Engineer: The target is a sterol carrier family protein from Propioniciclava. Two sequences to start from.

Target sequence: MTDERAQQAAAVRTSLARLAALHPGRLVEVRVPPWGAVQIGRPGVASVHRRGTPPNVVECDALTWLALAAGSLTWADAVAQHRVSASGNHAQLGDVLPLA

Starting minibinder, the first incumbent: SNGELTEGDEKRIEAFMKLIEKFAKERGLKGVDYDGINRAAKAAVRKAKTPEPIDLYLSIMGVLLRNEGLSSEQIEEALKLLRKILELAQ

The two are predicted to dock like this:
């Protein structure tokens, strides 16, 4: 409802869409509730999901995501500060951030 | 894909950071993440050297500055300066 909440939502949605456009694929899901989620890929990594293989998921709140996207917070610091939940062998975003 | 920062870019980023510090002092803000804001400004300038839409980076910076406690009026003025910096880097 507030202008501030709407601005946050728009920034998250637009930046997630940009990340997916830059890195097409279905290797890693990046979730930023409540605003959205995208799937991304990586060069040279097959994105074929096999049954029984754990999914690759990164989840964080909106301010953490926007700080990562802008580069004010590095991926390493976000992990060290426990500001992201990352599960799976490819659930790391250090090579795709800050947002290009 | 990131461009190099010129000496001019660095001076203009420093001016942006001085404005942020001034605005934070005007509101008595403590604990502002100046290092993070500086890193974000540098990252934005590096990206502006490629054909990227700068409006996204400005919108994200706006959210981050509001989270630090700047007023809407201060954010508007800071983002006008940052826009000029990004346009000069292109």
């Amino acid at each position: 409802m507030t202008d501030e909440r709407a601005q946050q939502a728009a920034a998250v949605r637009t930046s997630l869409a940009r990340l997916a456009a830059l890195h097409p694929g279905r290797l890693v899901e990046v979730r930023v509730p409540p605003w959205g989620a995208v799937q991304i890929g990586r060069p040279g990594v097959a994105s074929v999901h096999r049954r029984g293989t754990p999914p690759n998921v990164v989840e964080c709140d909106a301010l953490t995501w926007l700080a990562l996207a802008a580069g004010s917070l590095t991926w390493a610091d976000a992990v060290a500060q426990h500001r992201v939940s990352a599960s799976g062998n490819h659930a790391q975003l250090g090579d795709v951030l800050p947002l290009a | 894909s990131n461009g190099e920062l010129t000496e001019g870019d660095e001076k203009r980023i420093e001016a942006f950071m001085k404005l942020i510090e001034k605005f934070a002092k005007e509101r008595g803000l403590k604990g502002v993440d100046y290092d993070g804001i500086n890193r974000a400004a540098k990252a934005a300038v590096r990206k502006a050297k490629t054909p990227e839409p700068i409006d996204l980076y400005l919108s994200i910076m706006g959210v981050l500055l509001r989270n630090e406690g700047l007023s809407s009026e201060q954010i508007e003025e800071a983002l006008k300066l940052l826009r000029k910096i990004l346009e000069l880097a292109q």

Analyst: Every structure and binding outcome discussed here is computed by a structure prediction model, not measured.

Engineer: First mutant: I60->A + L64->I, both on the binder's helix 3. What happens?

Analyst: Computed binding goes down, so the incumbent stays. I60 rests against the target's L66, and L64 against L66 and A67. In the mutant, A60 and I64 make only light contact there. A likely reason is that alanine is too small to fill the space isoleucine occupied, though the pair was tested together.

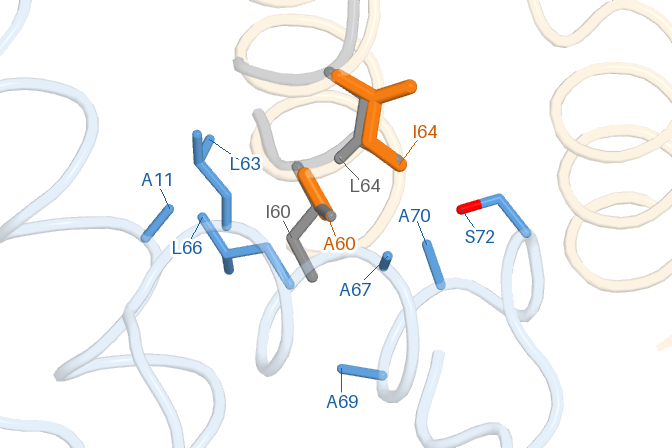
Close-up of I60->A and L64->I, with the old side chains in gray, the new ones in orange and the target's residues, including L66, A67 and A70, in blue. The close-ups each come from a single predicted structure, whose polar contacts are dashed; a bond that most other predictions lack is treated as absent in the text.

Engineer: Now helix 2 of the binder: G36->H + A40->F. How does it fare?

Analyst: Computed binding goes down by a wide margin. G36 lies near the target's S72, and A40 nestles against A70 and S72. With both substitutions the model can't settle the binder on the target, so there are no new contacts to read. Two large rings replacing two tiny residues probably crowd a close-fitting surface.

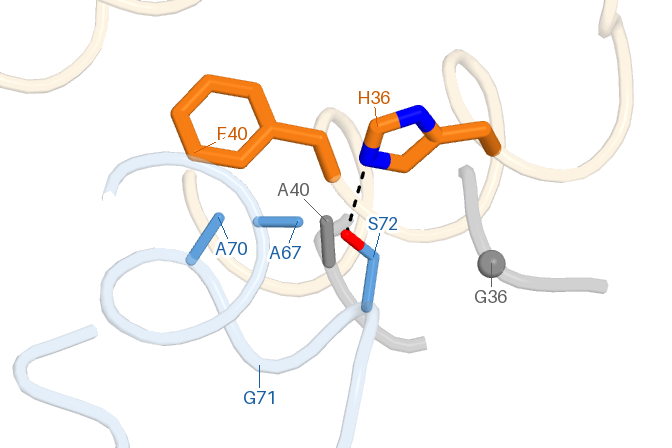
Close-up of G36->H and A40->F beside the target's A67, A70, G71 and S72.

Engineer: Next, R39->Y + L64->M, one on each helix?

Analyst: A large drop in computed binding; the incumbent holds. R39's side chain hydrogen-bonds to the backbone of the target's S72, while L64 covers L66 and A67. The mutant has no reliable docked position. Tyrosine lacks arginine's charge and methionine is more flexible than leucine, but nothing here separates the two effects.

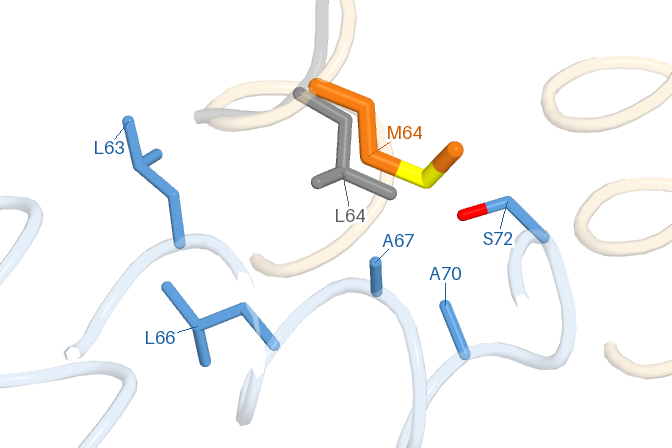
Close-up of L64->M, laid onto the earlier design's pose, near the target's L63, L66, A67, A70 and S72.

Engineer: And G36->I + R39->T?

Analyst: Far lower computed binding again. Both residues face the target's S72, G36 lightly and R39 through its hydrogen bond. The prediction gives no dependable placement for I36 or T39. Threonine is probably too short to replace arginine's reach, but the bulk added at G36 could matter as much.

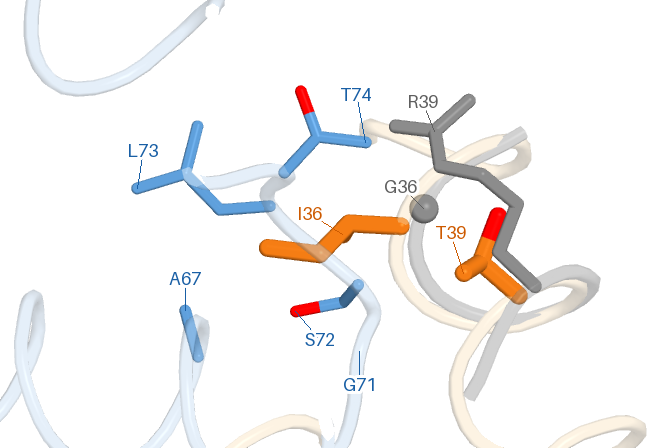
Close-up of G36->I and R39->T, laid onto the earlier design's pose, near the target's A67, G71, S72, L73 and T74.

Engineer: Three at once: K47->W + V63->L + R66->T?

Analyst: Computed binding falls sharply. In the incumbent, K47 lies along the target's A100, V63 touches L66, and R66 forms a salt bridge with E4. The mutant has no trustworthy pose. Threonine carries no charge, so it can't pair with E4, which may contribute; the other two substitutions can't be ruled out.

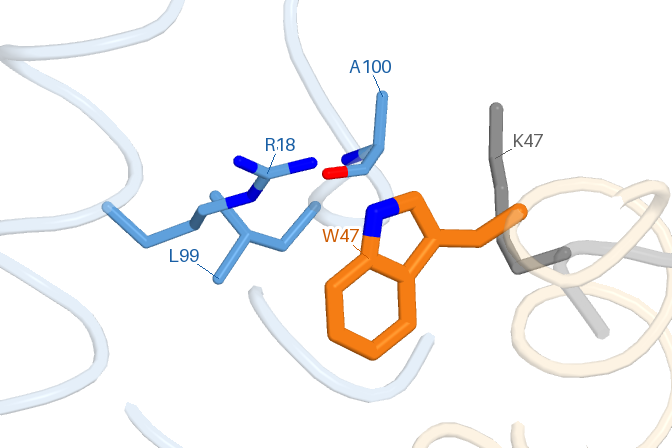
Close-up of K47->W, laid onto the earlier design's pose, near the target's R18, L99 and A100.

Engineer: What about Y57->H + I60->W on helix 3?

Analyst: Computed binding goes down, this time with a readable pose. Y57 bonds to the backbone of the target's A100; H57 only grazes L99. W60 gains S15, A69, A70 and L99, but L56 loses T14 and S15, and L64 loses L66. The big tryptophan probably displaces its neighbours, costing more than it adds.

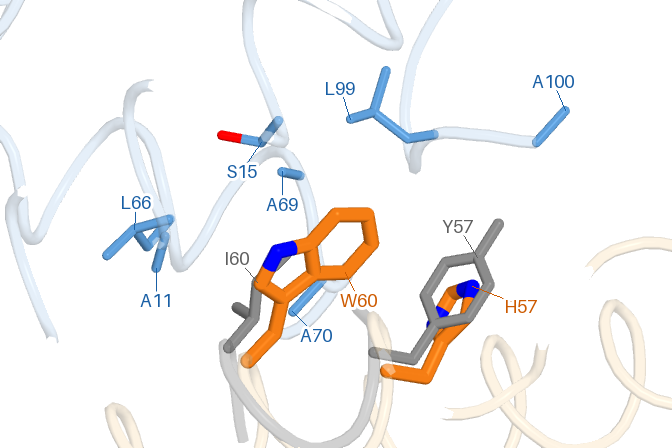
Close-up of Y57->H and I60->W among target residues including S15, L66, A70, L99 and A100.

Engineer: A40->G + E52->D + L64->F?

Analyst: Down steeply in computed binding. Here A40 sits on the target's A70 and S72, E52 pairs with R18, and L64 covers L66 and A67. The model finds no firm position for the mutant. Phenylalanine's ring is bulkier than leucine and may not fit, but three substitutions moved together, so the cause stays open.

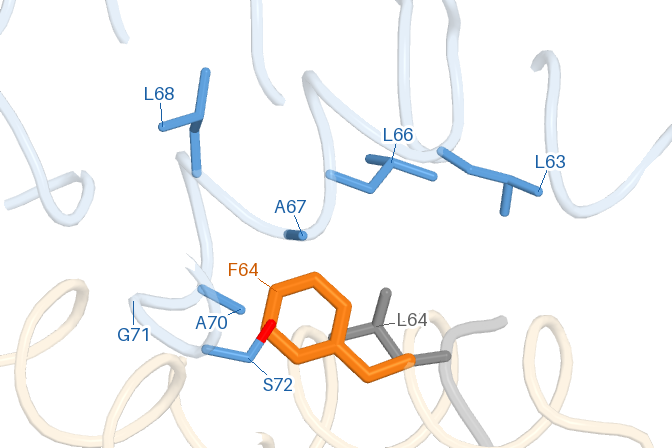
Close-up of L64->F, laid onto the earlier design's pose, near target residues including L66, A67, A70 and S72.

Engineer: Y57->W + S59->Q + R66->K, all on helix 3?

Analyst: Computed binding goes up, and this mutant becomes the incumbent, carrying all three substitutions forward. W57 gives up the bond to A100 and lies on the target's A70 and L99. Q59 now reaches A11, which S59 only brushed. K66 stays against E4, though without a salt bridge in this pose. Longer glutamine plausibly covers more surface, but the gain belongs to the trio.

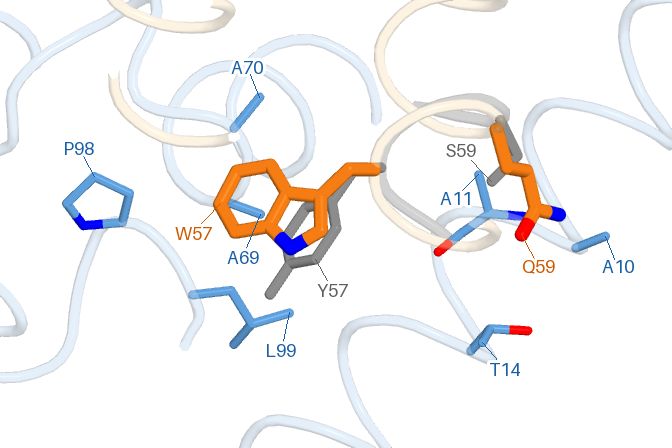
Close-up of Y57->W and S59->Q near target residues including A11, A70, P98 and L99.

Engineer: On that incumbent, P53->A + W57->H?

Analyst: Computed binding goes up again, and both substitutions are kept. H57's side chain hydrogen-bonds to the backbone of the target's L99, where W57 had packed without a bond. K47 gains L99 and I60 gains A70, while E52 loses its salt bridge with R18. Histidine's smaller, polar ring may let neighbours close in. It did not help earlier beside W60, so its surroundings seem to matter.

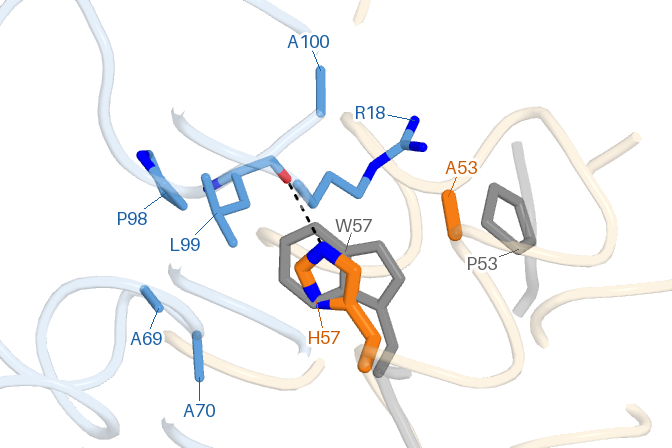
Close-up of P53->A and W57->H near the target's R18, A69, A70, P98, L99 and A100.

Engineer: A40->N + Q59->H?

Analyst: Computed binding drops heavily, and the incumbent stays. Yet N40 still touches the target's A70 and S72, as A40 did, and H59 adds A10 and a hydrogen bond to the backbone of Q7. The only listed loss is L64's contact with A67. These contacts don't explain so large a fall.

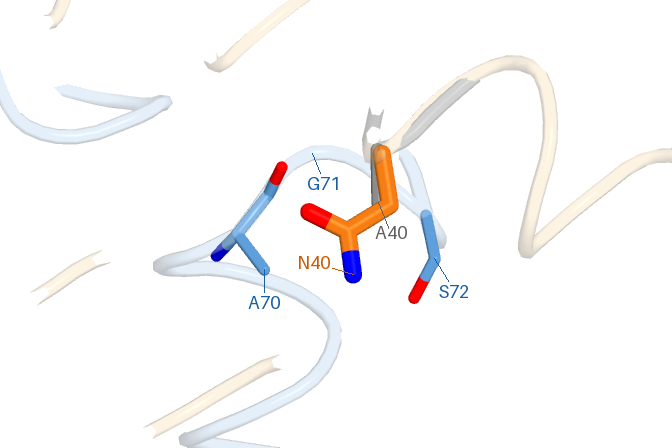
Close-up of A40->N near the target's A70, G71 and S72.

Engineer: A40->V + A43->V, two small residues on helix 2?

Analyst: Computed binding goes down. V40 keeps the target's A70 and S72, and V43 keeps P98 and adds A70. Elsewhere, K47 loses L99, and L64 loses both L66 and A67. The extra bulk probably nudges helix 2 outward, loosening contacts further away.

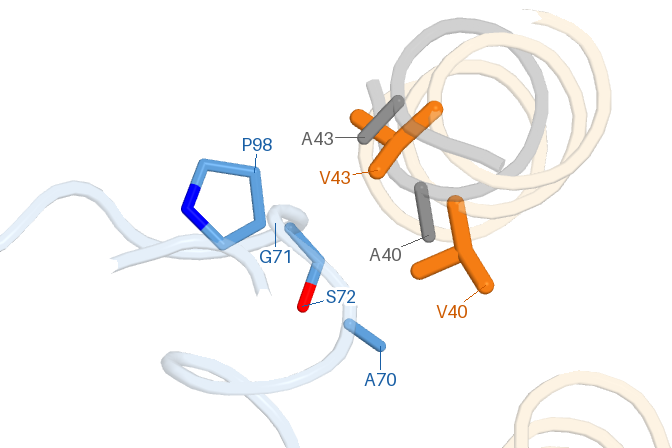
Close-up of A40->V and A43->V near the target's A70, G71, S72 and P98.

Engineer: A53->P + K66->R?

Analyst: A large fall in computed binding, although both substitutions restore residues from the starting design. R66 still touches the target's E4 but lacks the salt bridge K66 makes in the incumbent. E52 regains R18, while H57 loses its bond to L99, K47 loses L99 and I60 loses A70. Proline is stiffer than alanine and may shift this end of the helix, but the two changes aren't separated.

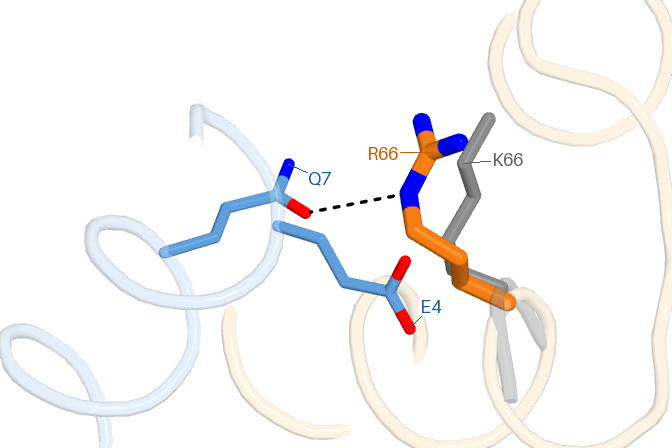
Close-up of K66->R near the target's E4 and Q7.

Engineer: G36->F + K47->Y?

Analyst: Computed binding goes down. F36 gains the target's A67, and Y47 holds P98 and picks up G71 but gives up L99 and A100. A40 loses both A70 and S72, and A43 trades P98 for G71. Two large rings likely prop helix 2 away from its close fit.

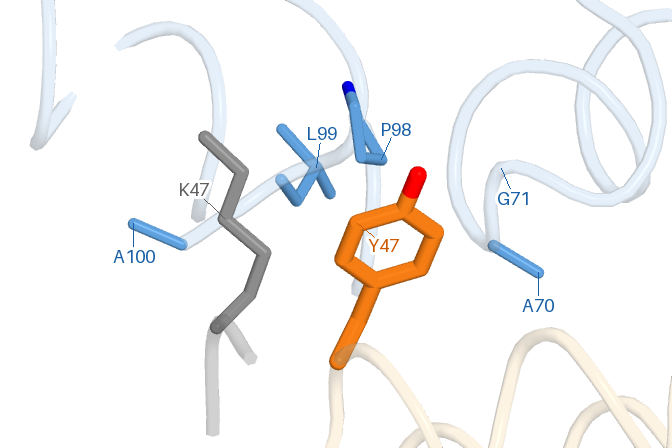
Close-up of K47->Y near the target's A70, G71, P98, L99 and A100.

Engineer: R39->Y + Q59->R + L64->V?

Analyst: Much lower computed binding. Y39 loses the hydrogen bond to the target's S72 and only skims G71. R59 keeps A11 and adds A10, but V64 has no lasting contact, and V63 loses Q8. Valine is shorter than leucine, which probably explains the lost reach to L66 and A67, though not necessarily the whole drop.

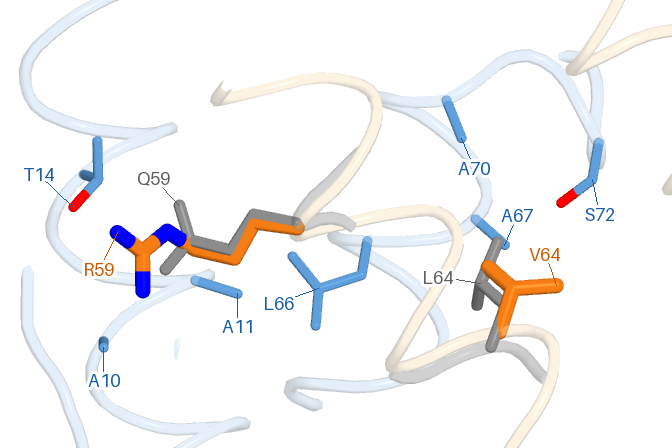
Close-up of Q59->R and L64->V near target residues including A10, A11, L66 and A67.

Engineer: R39->A + K47->L?

Analyst: Computed binding stays about level, so the incumbent is retained. A39 loses the hydrogen bond and sits only lightly by the target's G71 and S72. L47 keeps P98 and A100 but not L99. Leucine's greasy side chain suits that patch and may offset what R39 gave up.

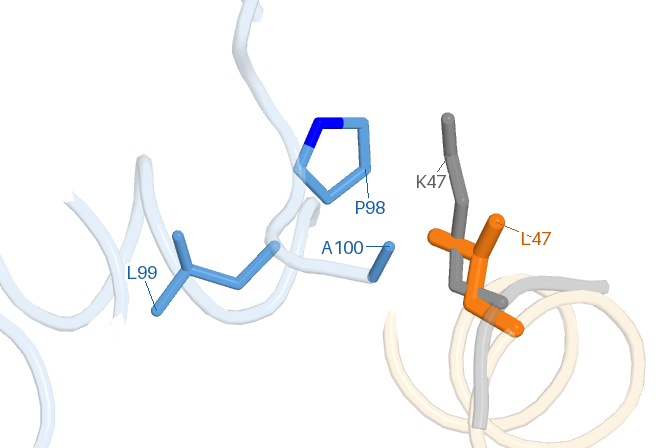
Close-up of K47->L near the target's P98, L99 and A100.

Engineer: R39->S + A40->E + L56->S?

Analyst: Computed binding goes down a long way, with no believable pose to examine. In the incumbent, L56 covers the target's T14, S15 and R18, and A40 sits tightly on A70 and S72. Serine is too small and polar to replace leucine's greasy cover, a plausible factor alongside the charge added at A40.

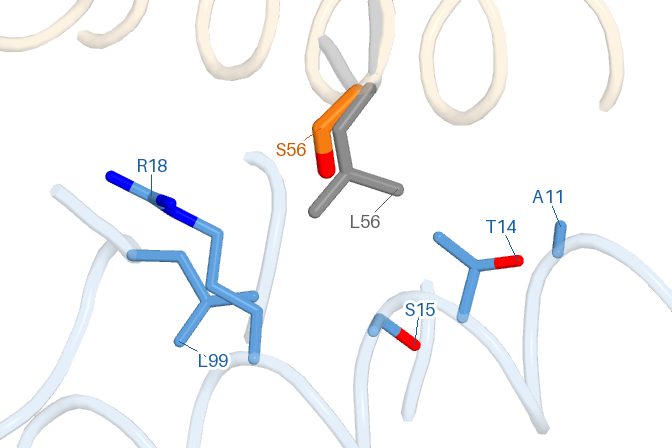
Close-up of L56->S, laid onto the earlier design's pose, near the target's A11, T14, S15, R18 and L99.

Engineer: So which design finishes best?

Analyst: The incumbent from P53->A + W57->H. It carries P53->A, Y57->H, S59->Q and R66->K relative to the start, and its computed binding is far higher.

Best design: SNGELTEGDEKRIEAFMKLIEKFAKERGLKGVDYDGINRAAKAAVRKAKTPEAIDLHLQIMGVLLKNEGLSSEQIEEALKLLRKILELAQ

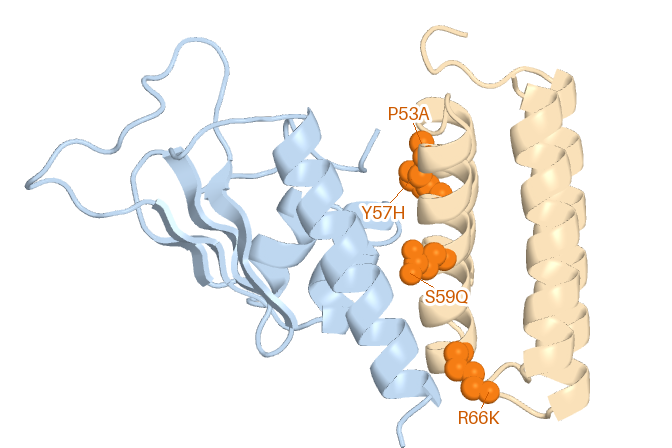
The whole complex, with the target in pale blue, the binder in pale orange and the side chains that differ from the start as orange spheres.

Engineer: What does this target want from a binder?

Analyst: The predictions favor two helices with different jobs. Helix 2 should stay slim: alanine at A40 and A43, against the target's A70, S72 and P98, and glycine at G36. Every larger residue tried at those positions came with lower computed binding, always in company.

Helix 3 wants greasy side chains of the right size. L56 covers T14, S15 and R18; I60, V63 and L64 gather around L66. At I60, both alanine and tryptophan accompanied losses, and none of four replacements for L64 helped.

Around these, polar residues suit the edges: a positive charge at K66 facing E4, glutamine at Q59 beside A11, and histidine at H57 reaching L99's backbone, provided I60 stays. K47 tolerates leucine, but aromatic rings there accompanied drops. R39's hydrogen bond looks helpful but not essential, since alanine held level alongside L47. The E52 salt bridge also seems dispensable, as computed binding rose when it was lost.

Avoid bulk on helix 2 and short or polar replacements in the greasy row. Most substitutions were tested in groups, so these are leanings, not isolated effects.